The target is a peptidase S26 domain-containing protein from a fungus of the order Agaricales, and the sequence used may cover just one domain.

Target sequence: MWMRRSTCWTLLRTTRSYSWRPFRDVGGPLALSKRVAVRTLKVLNFLFAVHLFTTYVGRASFMSGPSMLPTLANSGEIVIEDCLTYRLFPSALARGDLITLESPIAPGRIICKRLIGLPGDIVCVDPTGEVAPSEEHVIVPKGHIWISGDNAAASRDSRMYGPVPIGLVKGRLFARIWPPRSFTVFKNETTYIQSS

The binder is a nanobody (VHH) that starts as: EVQLVESGGGVVQPGGSLRLSCAASGSISNFFLMAWYRQAPGKQRELVALINDVGHTNSADSVKGRFTISRVNAKDTVYLQMNSLRPEDTALYYCYMLYVSGYSYKDYWGQGTLVTVSS

Here is the predicted structure of the unmutated complex.
């Protein structure tokens, strides 16, 4: 008499399967609408995940402007930025790193400069003497960095507005990936020489 | 939440002087950058002078030696002393302040004060 359990279970299975199947077979416009909705949500979830990754981990960025010549061309280059390691490890930012940051004088604009001085460093304000006396020096305050463009004549940087808070940093350049002919991984081999 | 109120604008003859004031509704001692911008009719807004949290100052080449920026933290006020005014200095002058805390930042703008230099 064990077959009574199977009969009851079969009726419950059949009822669930039958009601579910007719809905699928007959609901063409509704089934299509659900399929479009699911695909739309998957696309939006992917775009959101891409947004989070490019904000907090790493991103590709178009470079423009004359301030980093000849290291970066005036236009037409794409770089990969590291957005994570300097946030996890504050000591990961080093003298000679190429960084992107929020412009202190144009909020909403992201600029690219070279990190010249870390907290406690004695830096020459303008070694060329064009913007400030060549003998003028500043000690970089705690929580600040000194930044400069590689093209001094075309760069608005710490020579103009002084040391900047580290909190303005948005990323560190890792590599140039475009044009492919100019592929380069940026190595931190730049030496800053103080004139004190 | 911080509000900036400019004052001291007006009409002055060429060669005259004005002092603009920018009073903040909160303490400015924690702000990274304070600056004055100006916008003449039909022109883009341009930076005039800046002062940072360590007292470093700079000014645009067009106003070099004529304009001086300063701050008084006890009054929560930033000043722009404008000397030897020229007709080309006629513009709406804006106060700007940038607050930075950790990785957060916020910019604040005043409504502007008009400076007219005419004979």
């Amino acid at each position: 008499m064990w077959m009574r359990r199977s009969t009851c279970w079969t009726l419950l299975r059949t009822t669930r399967s039958y009601s579910w199947r007719p809905f699928r077979d007959v609901g063409g416009p509704l089934a299509l609408s659900k399929r479009v909705a699911v695909r739309t949500l998957k696309v939006l979830n992917f775009l959101f995940a891409v947004h989070l990754f490019t904000t907090y981990v790493g991103r590709a960025s178009f470079m423009s402007g004359p301030s980093m010549l000849p290291t970066l061309a005036n236009s037409g280059e794409i770089v990969i930025e590291d957005c994570l390691t300097y946030r996890l490890f504050p000591s990961a930012l080093a003298r000679g790193d190429l960084i992107t940051l929020e412009s202190p004088i144009a909020p909403g604009r992201i600029i690219c400069k070279r990190l010249i001085g870390l907290p406690g460093d004695i830096v020459c304000v303008d070694p060329t003497g064009e913007v400030a006396p060549s003998e003028e020096h500043v000690i970089v305050p705690k929580g600040h960095i000194w930044i400069s463009g590689d093209n001094a004549a075309a760069s608005r940087d710490s020579r103009m507005y002084g040391p900047v808070p580290i909190g303005l940093v948005k990323g560190r350049l890792f590599a140039r990936i475009w044009p492919p002919r100019s592929f380069t991984v940026f190595k931190n081999e730049t030496t800053y020489i103080q004139s004190s | 939440e911080v509000q900036l109120v400019e004052s001291g604008g007006g009409v002055v003859q060429p060669g005259g002087s004005l002092r603009l004031s920018c009073a903040a509704s909160g303490s400015i001692s924690n702000f990274f950058l304070m600056a004055w911008y100006r916008q003449a009719p039909g022109k883009q807004r341009e930076l005039v002078a800046l002062i940072n949290d360590v007292g470093h100052t700079n000014s645009a080449d067009s106003v070099k030696g004529r304009f001086t920026i300063s701050r008084v933290n006890a009054k929560d006020t930033v000043y722009l002393q404008m000397n030897s005014l020229r007709p080309e200095d006629t513009a709406l002058y804006y106060c700007y302040m940038l607050y930075v805390s950790g990785y957060s930042y916020k910019d604040y703008w005043g409504q502007g004060t008009l400076v007219t230099v005419s004979s």

The site consists mainly of two proline-containing stretches of the target, Glu102 to Gly108 and Arg156 to Lys170. Numbering is sequential along each chain and follows no antibody scheme. All structures and outcomes here are computed predictions, and none comes from a binding measurement. Each mutant is built from the current lead, initially the starting nanobody, and compared with it.

What happens when L98M puts methionine into CDR3?

Result: Predicted binding is essentially unchanged, and the starting design remains the lead. Met98 keeps leucine's contact with target Pro104 and also reaches target Leu168. Binder Tyr96 and Tyr105 each lose a hydrogen bond, which may offset the added packing.

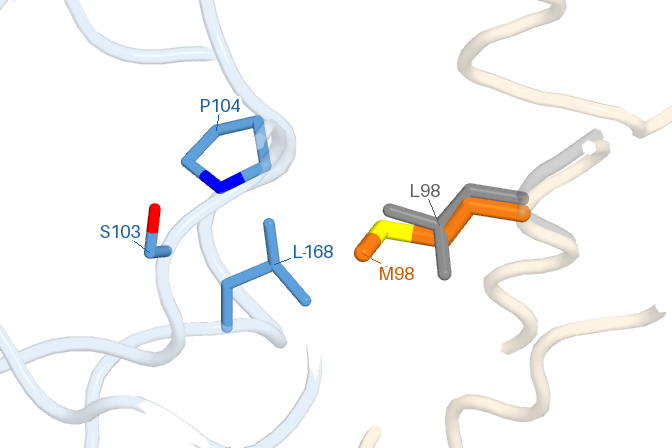
L98M is shown with the old side chain in gray, the new one in orange and target Ser103, Pro104 and Leu168 in blue. Here and below, any dashes link polar atoms that lie close in one sampled model; only those that persist from model to model count as bonds in the text.

How does F32V, in CDR1, affect the design?

Result: Predicted affinity decreases sharply. Phe32 lies against target Pro104, Pro163, Val164 and Pro165, whereas the valine mutant cannot be placed reliably on the target. Aromatic rings stack well on prolines, and valine is probably too small to span this patch.

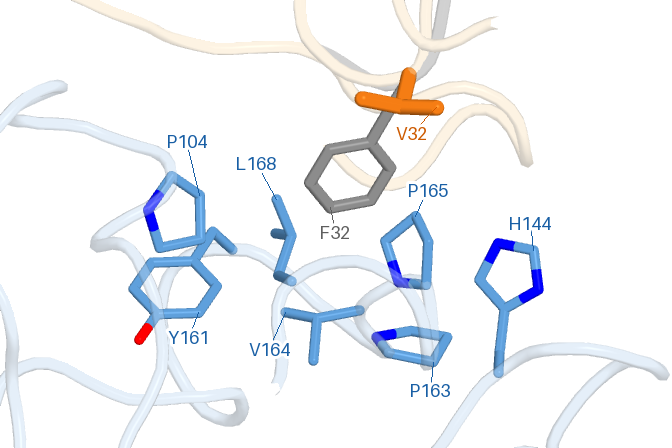
F32V is overlaid on the earlier pose, beside target Pro104, Pro163, Val164 and Pro165.

What follows from combining H56R in CDR2 with D107H in CDR3?

Result: Predicted binding is stronger, and this mutant becomes the current lead. Arg56 trades histidine's contacts with target Met160, Tyr161 and Gly162 for a salt bridge to target Glu136. His107 keeps the contact with target Pro107 and adds packing and a hydrogen bond to target Glu102. Both replacements plausibly suit these acidic neighbours, but their contributions cannot be separated.

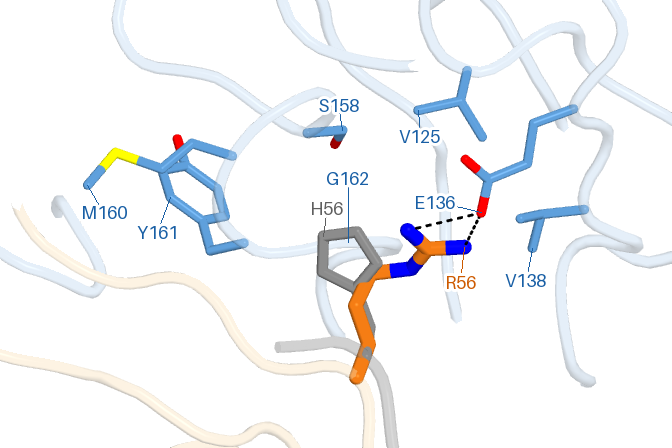
H56R appears with target Glu136, Met160, Tyr161 and Gly162.

What do L50I in CDR2 and L98V in CDR3 do together?

Result: The pair is predicted to impair binding severely. In the lead, Leu50 rests on target Met160 and Tyr161, and Leu98 on target Pro104 and Leu168. The mutant has no dependable pose. Both new side chains branch next to the backbone, so shape may matter beyond hydrophobicity.

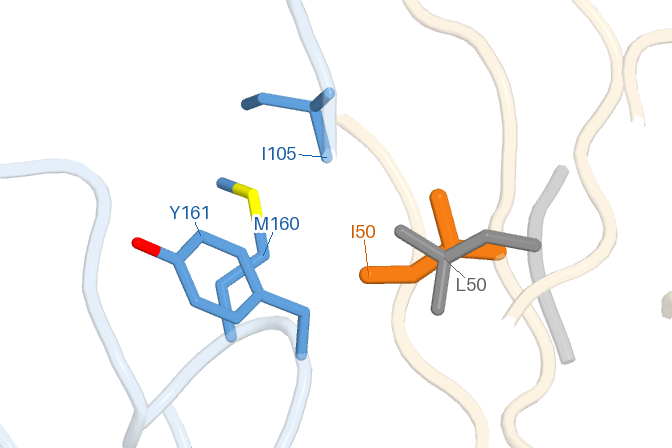
L50I is drawn near target Ile105, Met160 and Tyr161.

How does the nanobody respond to D53N in CDR2?

Result: Predicted affinity increases, and the replacement is carried forward. Asp53 forms a hydrogen bond with target His144, which the neutral Asn53 only grazes, and binder Leu98 loses contact with target Leu168. These contacts do not explain the gain.

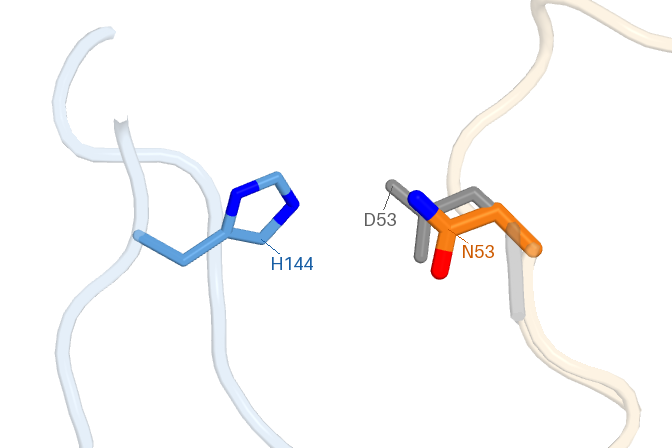
D53N is shown beside target His144.

What is the effect of Y96V with Y105W, both in CDR3?

Result: Predicted binding is much weaker. In the lead, Tyr96 hydrogen-bonds to the backbone of target Pro104 and lies against target Pro107, while Tyr105 contacts target Glu102, Leu168 and Lys170, hydrogen-bonding to the lysine. The mutant's placement is uncertain. Lost reach at position 96 or extra bulk at 105 could be responsible.

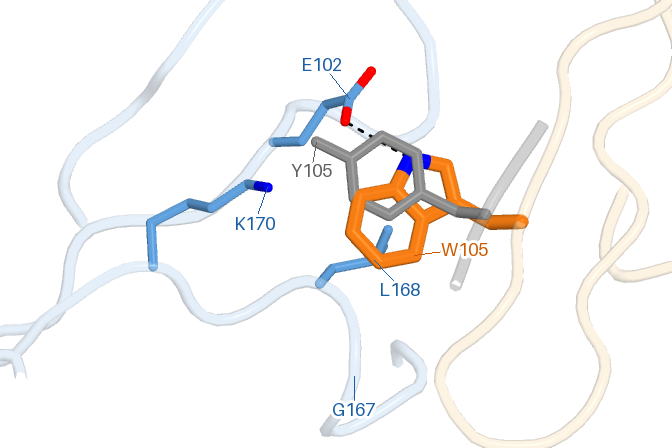
Y105W appears among target Glu102, Gly167, Leu168 and Lys170.

What happens when F32Y and H107Y put tyrosines into CDR1 and CDR3?

Result: Predicted affinity stays about level, so neither is kept. Tyr32 preserves phenylalanine's packing and adds hydrogen bonds to the backbone of target Tyr161 and Pro163. Tyr107 still meets target Pro107 but gives up histidine's contacts with target Glu102. The effects may cancel, or both may be small.

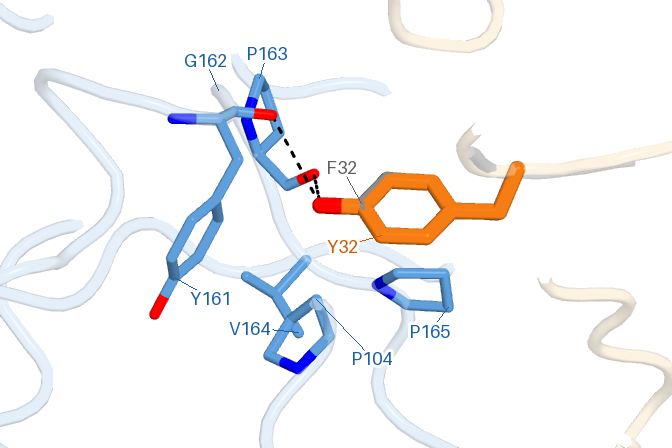
F32Y is drawn with target Pro104 and Tyr161 through Pro165.

What does F32Y do alone?

Result: Predicted binding is again about unchanged, and Phe32 stays. The same two backbone hydrogen bonds form without evident benefit, perhaps because the hydroxyl must shed water to make them. The ring appears to be what counts, and the comparison suggests that H107Y has little effect either.

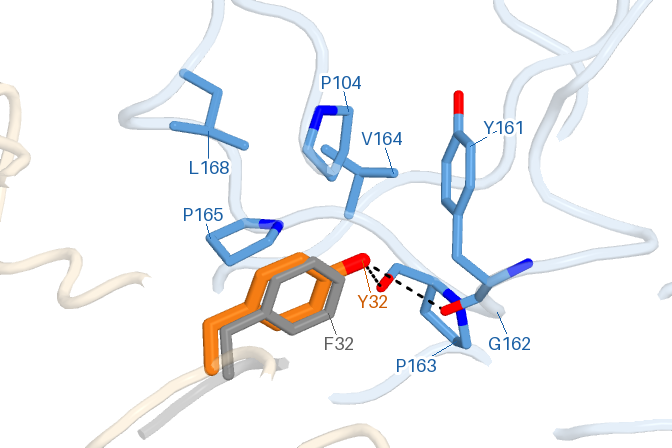
F32Y is shown near target Pro104, Tyr161, Pro163 and Leu168.

How do two aspartates in CDR3, Y105D and H107D, affect the design?

Result: Predicted binding is greatly reduced. Asp105 still touches target Leu168, but loses tyrosine's hydrogen bond to target Lys170 and brings a negative charge close to target Glu102. Asp107 loses histidine's bond to that glutamate and only brushes target Pro107. Repulsion and lost packing are both likely causes.

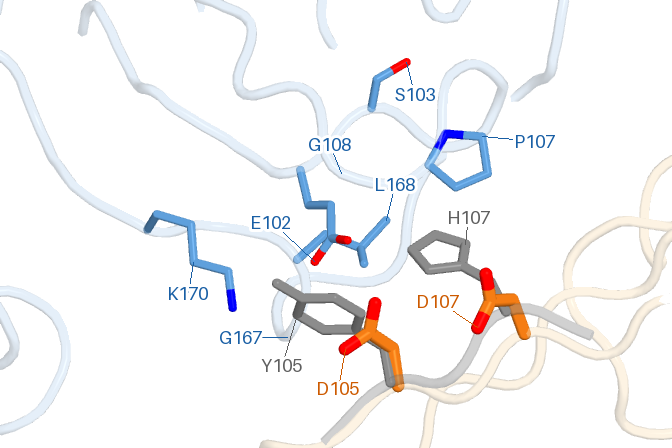
Y105D and H107D appear with target Glu102, Pro107, Leu168 and Lys170.

What comes of pairing N58I in CDR2 with Y96R in CDR3?

Result: Predicted affinity decreases steeply. Ile58 keeps the contact with target Met160 and adds target Tyr161, while Arg96 reproduces tyrosine's contacts with target Pro104 and Pro107, so neither offers an obvious explanation. Elsewhere, binder Phe32, Leu47 and Leu50 lose target Pro104, Ile105 and Met160, respectively, as other contacts form, suggesting an unfavorable shift of the interface.

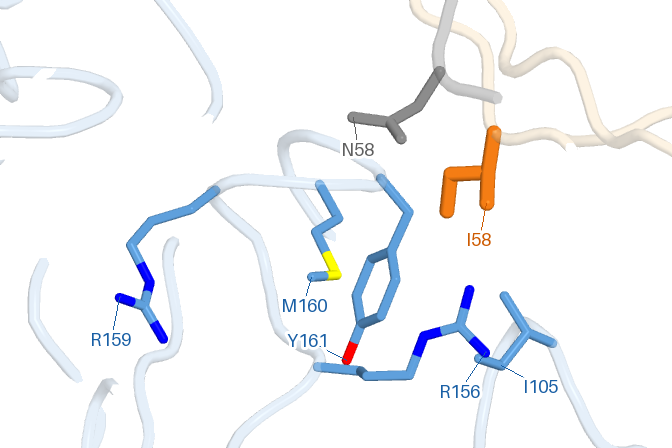
N58I is drawn beside target Arg159, Met160 and Tyr161.

What do V54F in CDR2 and G102S in CDR3 do together?

Result: The pair is predicted to improve binding, and both enter the current lead. Val54 has no consistent partner, whereas Phe54 reaches target Pro141 and His144. Ser102, like the glycine before it, only skims target Gly167, and binder Leu98 regains target Leu168. The new aromatic packing may help, although neither replacement is tested alone.

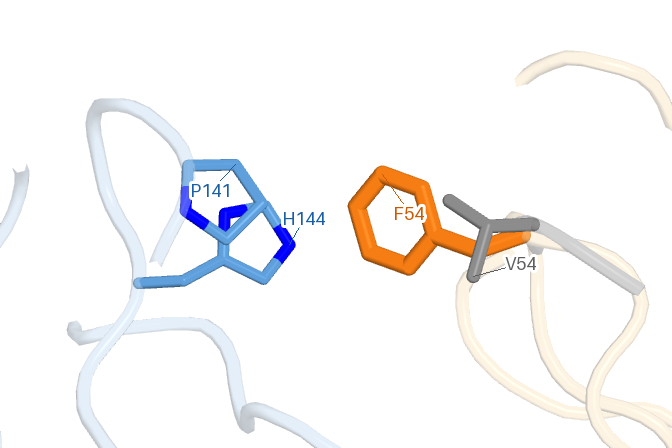
V54F is shown with target Pro141 and His144.

How does the design fare with N52T and R56Y, both in CDR2?

Result: Predicted binding is little changed, and the lead stands. Thr52 loses asparagine's hydrogen bond to the backbone of target Tyr161. Tyr56 gives up arginine's links to target Glu136 and Arg159, settling against target Tyr161, Gly162 and Pro163. That packing may compensate for the lost polar contacts.

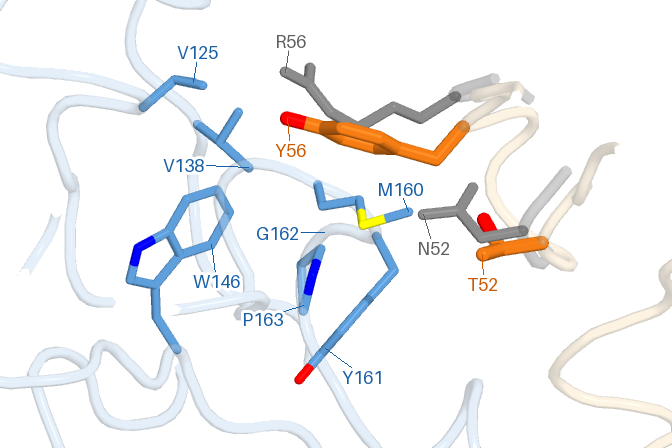
R56Y and N52T appear near target Met160, Tyr161, Gly162 and Pro163.

What does L98V, in CDR3, do alone?

Result: Predicted binding is weaker. Leu98 spans target Pro104 and Leu168, but the shorter valine hardly reaches the first and misses the second. Binder His107 also loses its hydrogen bond to target Glu102. Since methionine is tolerated here, the position seems to need reach.

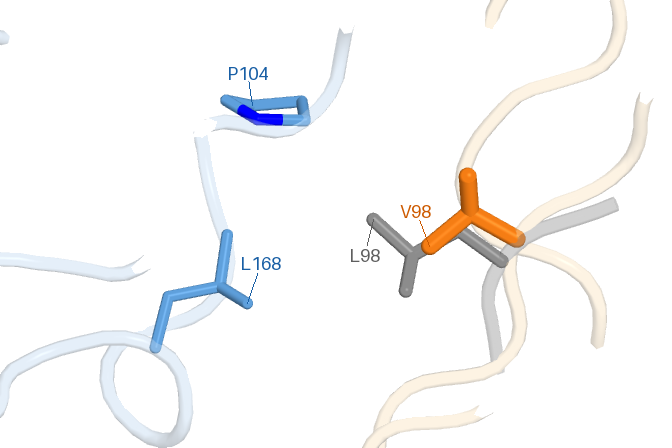
L98V is drawn with target Pro104 and Leu168.

What happens when F32Y in CDR1 accompanies L50R in CDR2?

Result: Predicted affinity decreases greatly. No trustworthy pose emerges, so the new contacts are unknown. Because F32Y alone is neutral in an earlier lead, suspicion falls on L50R, which puts a charge where leucine covers target Met160 and Tyr161.

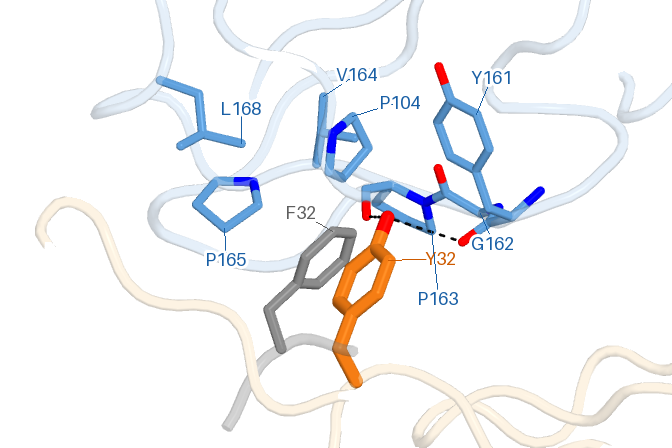
F32Y appears alongside target Pro104, Tyr161, Pro163 and Pro165.

What is the effect of Y96T with H107N in CDR3?

Result: Predicted binding is far weaker. Tyr96 and His107 both lie against target Pro107 in the lead. Thr96 makes no lasting contact, and Asn107 keeps the proline but loses target Glu102. Removing both rings probably leaves this stretch poorly covered.

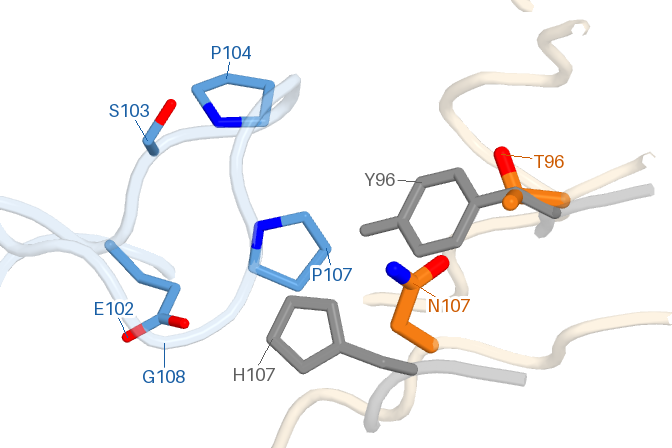
H107N and Y96T are shown with target Glu102, Pro104 and Pro107.

How does the nanobody respond to L98I and Y105F in CDR3?

Result: Together they are predicted to impair binding severely. Ile98 keeps target Pro104 but loses target Leu168. Phe105 retains packing with target Glu102 and Leu168, yet lacks the hydroxyl to bond with target Lys170. The altered branching, the missing hydroxyl or both may account for the loss.

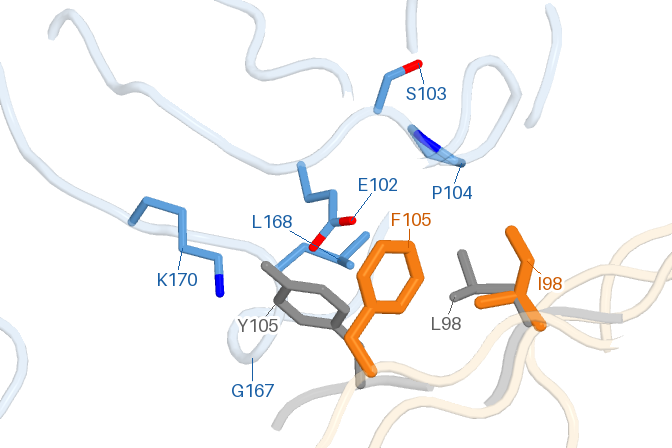
Y105F and L98I are drawn among target Glu102, Pro104, Leu168 and Lys170.

What follows from F54Q in CDR2 with Y96W in CDR3?

Result: Predicted binding is sharply reduced. The lead sets Phe54 against target Pro141 and His144, and Tyr96 against target Pro107, but the mutant cannot be positioned with confidence. Glutamine may be a poor substitute for the ring, or tryptophan may be too bulky.

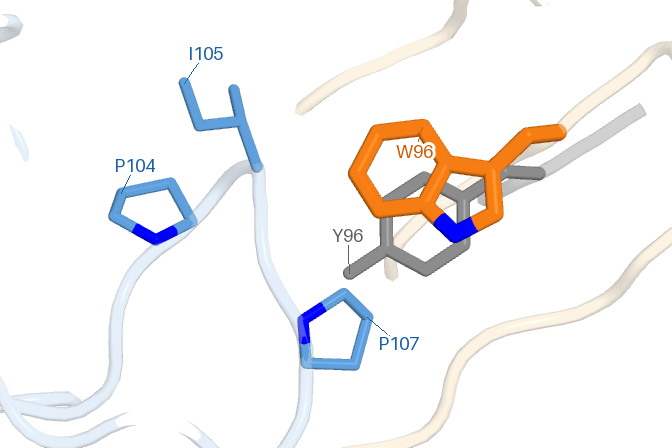
Y96W appears beside target Pro104, Ile105 and Pro107.

What do F32Y in CDR1 and N52H in CDR2 do together?

Result: Predicted affinity decreases by a wide margin. Tyr32 makes its usual contacts, but His52 loses asparagine's hydrogen bond to the backbone of target Tyr161, and binder Leu33 parts from target Pro104. The Thr52 mutant also lacks that bond yet holds level, so histidine's bulk, perhaps in combination with Tyr32, is a likelier cause.

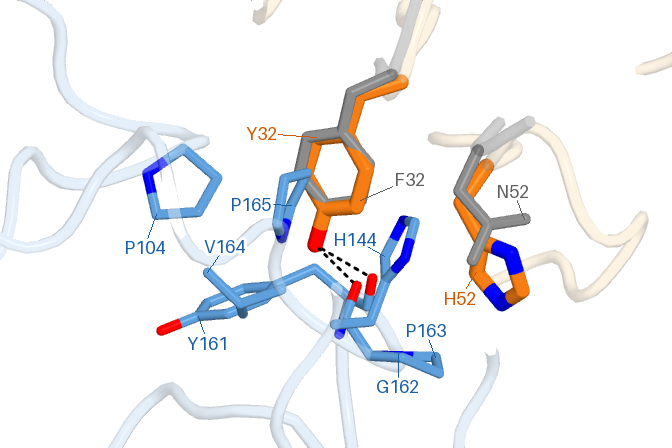
F32Y and N52H are shown with target Pro104, Tyr161, Gly162 and Pro163.

The best design overall carries D53N, V54F, H56R, G102S and D107H, and its predicted binding is much stronger than that of the starting nanobody, with a confidently modelled interface.

Final sequence: EVQLVESGGGVVQPGGSLRLSCAASGSISNFFLMAWYRQAPGKQRELVALINNFGRTNSADSVKGRFTISRVNAKDTVYLQMNSLRPEDTALYYCYMLYVSSYSYKHYWGQGTLVTVSS

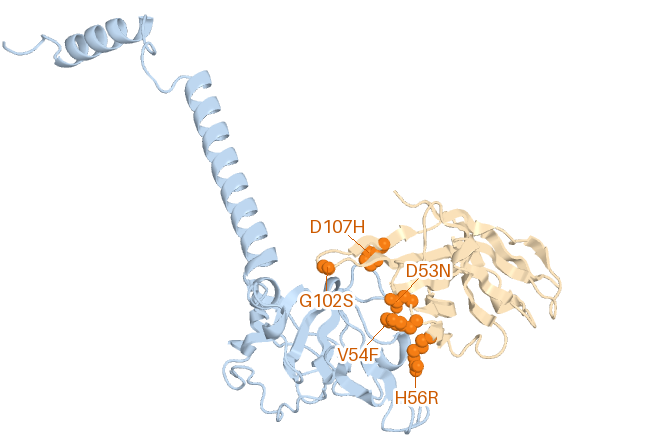
The whole final complex shows the target in pale blue, the binder in pale orange and the side chains that differ from the start as orange spheres.

Against this target, the predictions favor a binder that covers prolines with rings and well-fitting nonpolar side chains. Binder position 32 needs phenylalanine or tyrosine over target Pro104 and Pro163 to Pro165, and position 98 leucine or methionine to reach target Pro104 and Leu168. Evidence from paired replacements supports keeping binder Leu50 on target Met160 and Tyr161, Tyr96 on target Pro107, and Tyr105 beside target Glu102 and Lys170.

Around that core, the predictions favor neutral Asn53 over aspartate in the binder, Phe54 together with Ser102, and Arg56 together with His107, although mutants with tyrosine at 56 or 107 hold level. They argue against small or beta-branched side chains at 32, 96 and 98, a charge at 50, extra bulk at 52, arginine or tryptophan at 96, and acidic residues facing target Glu102, with the caution that most of these appear only in pairs.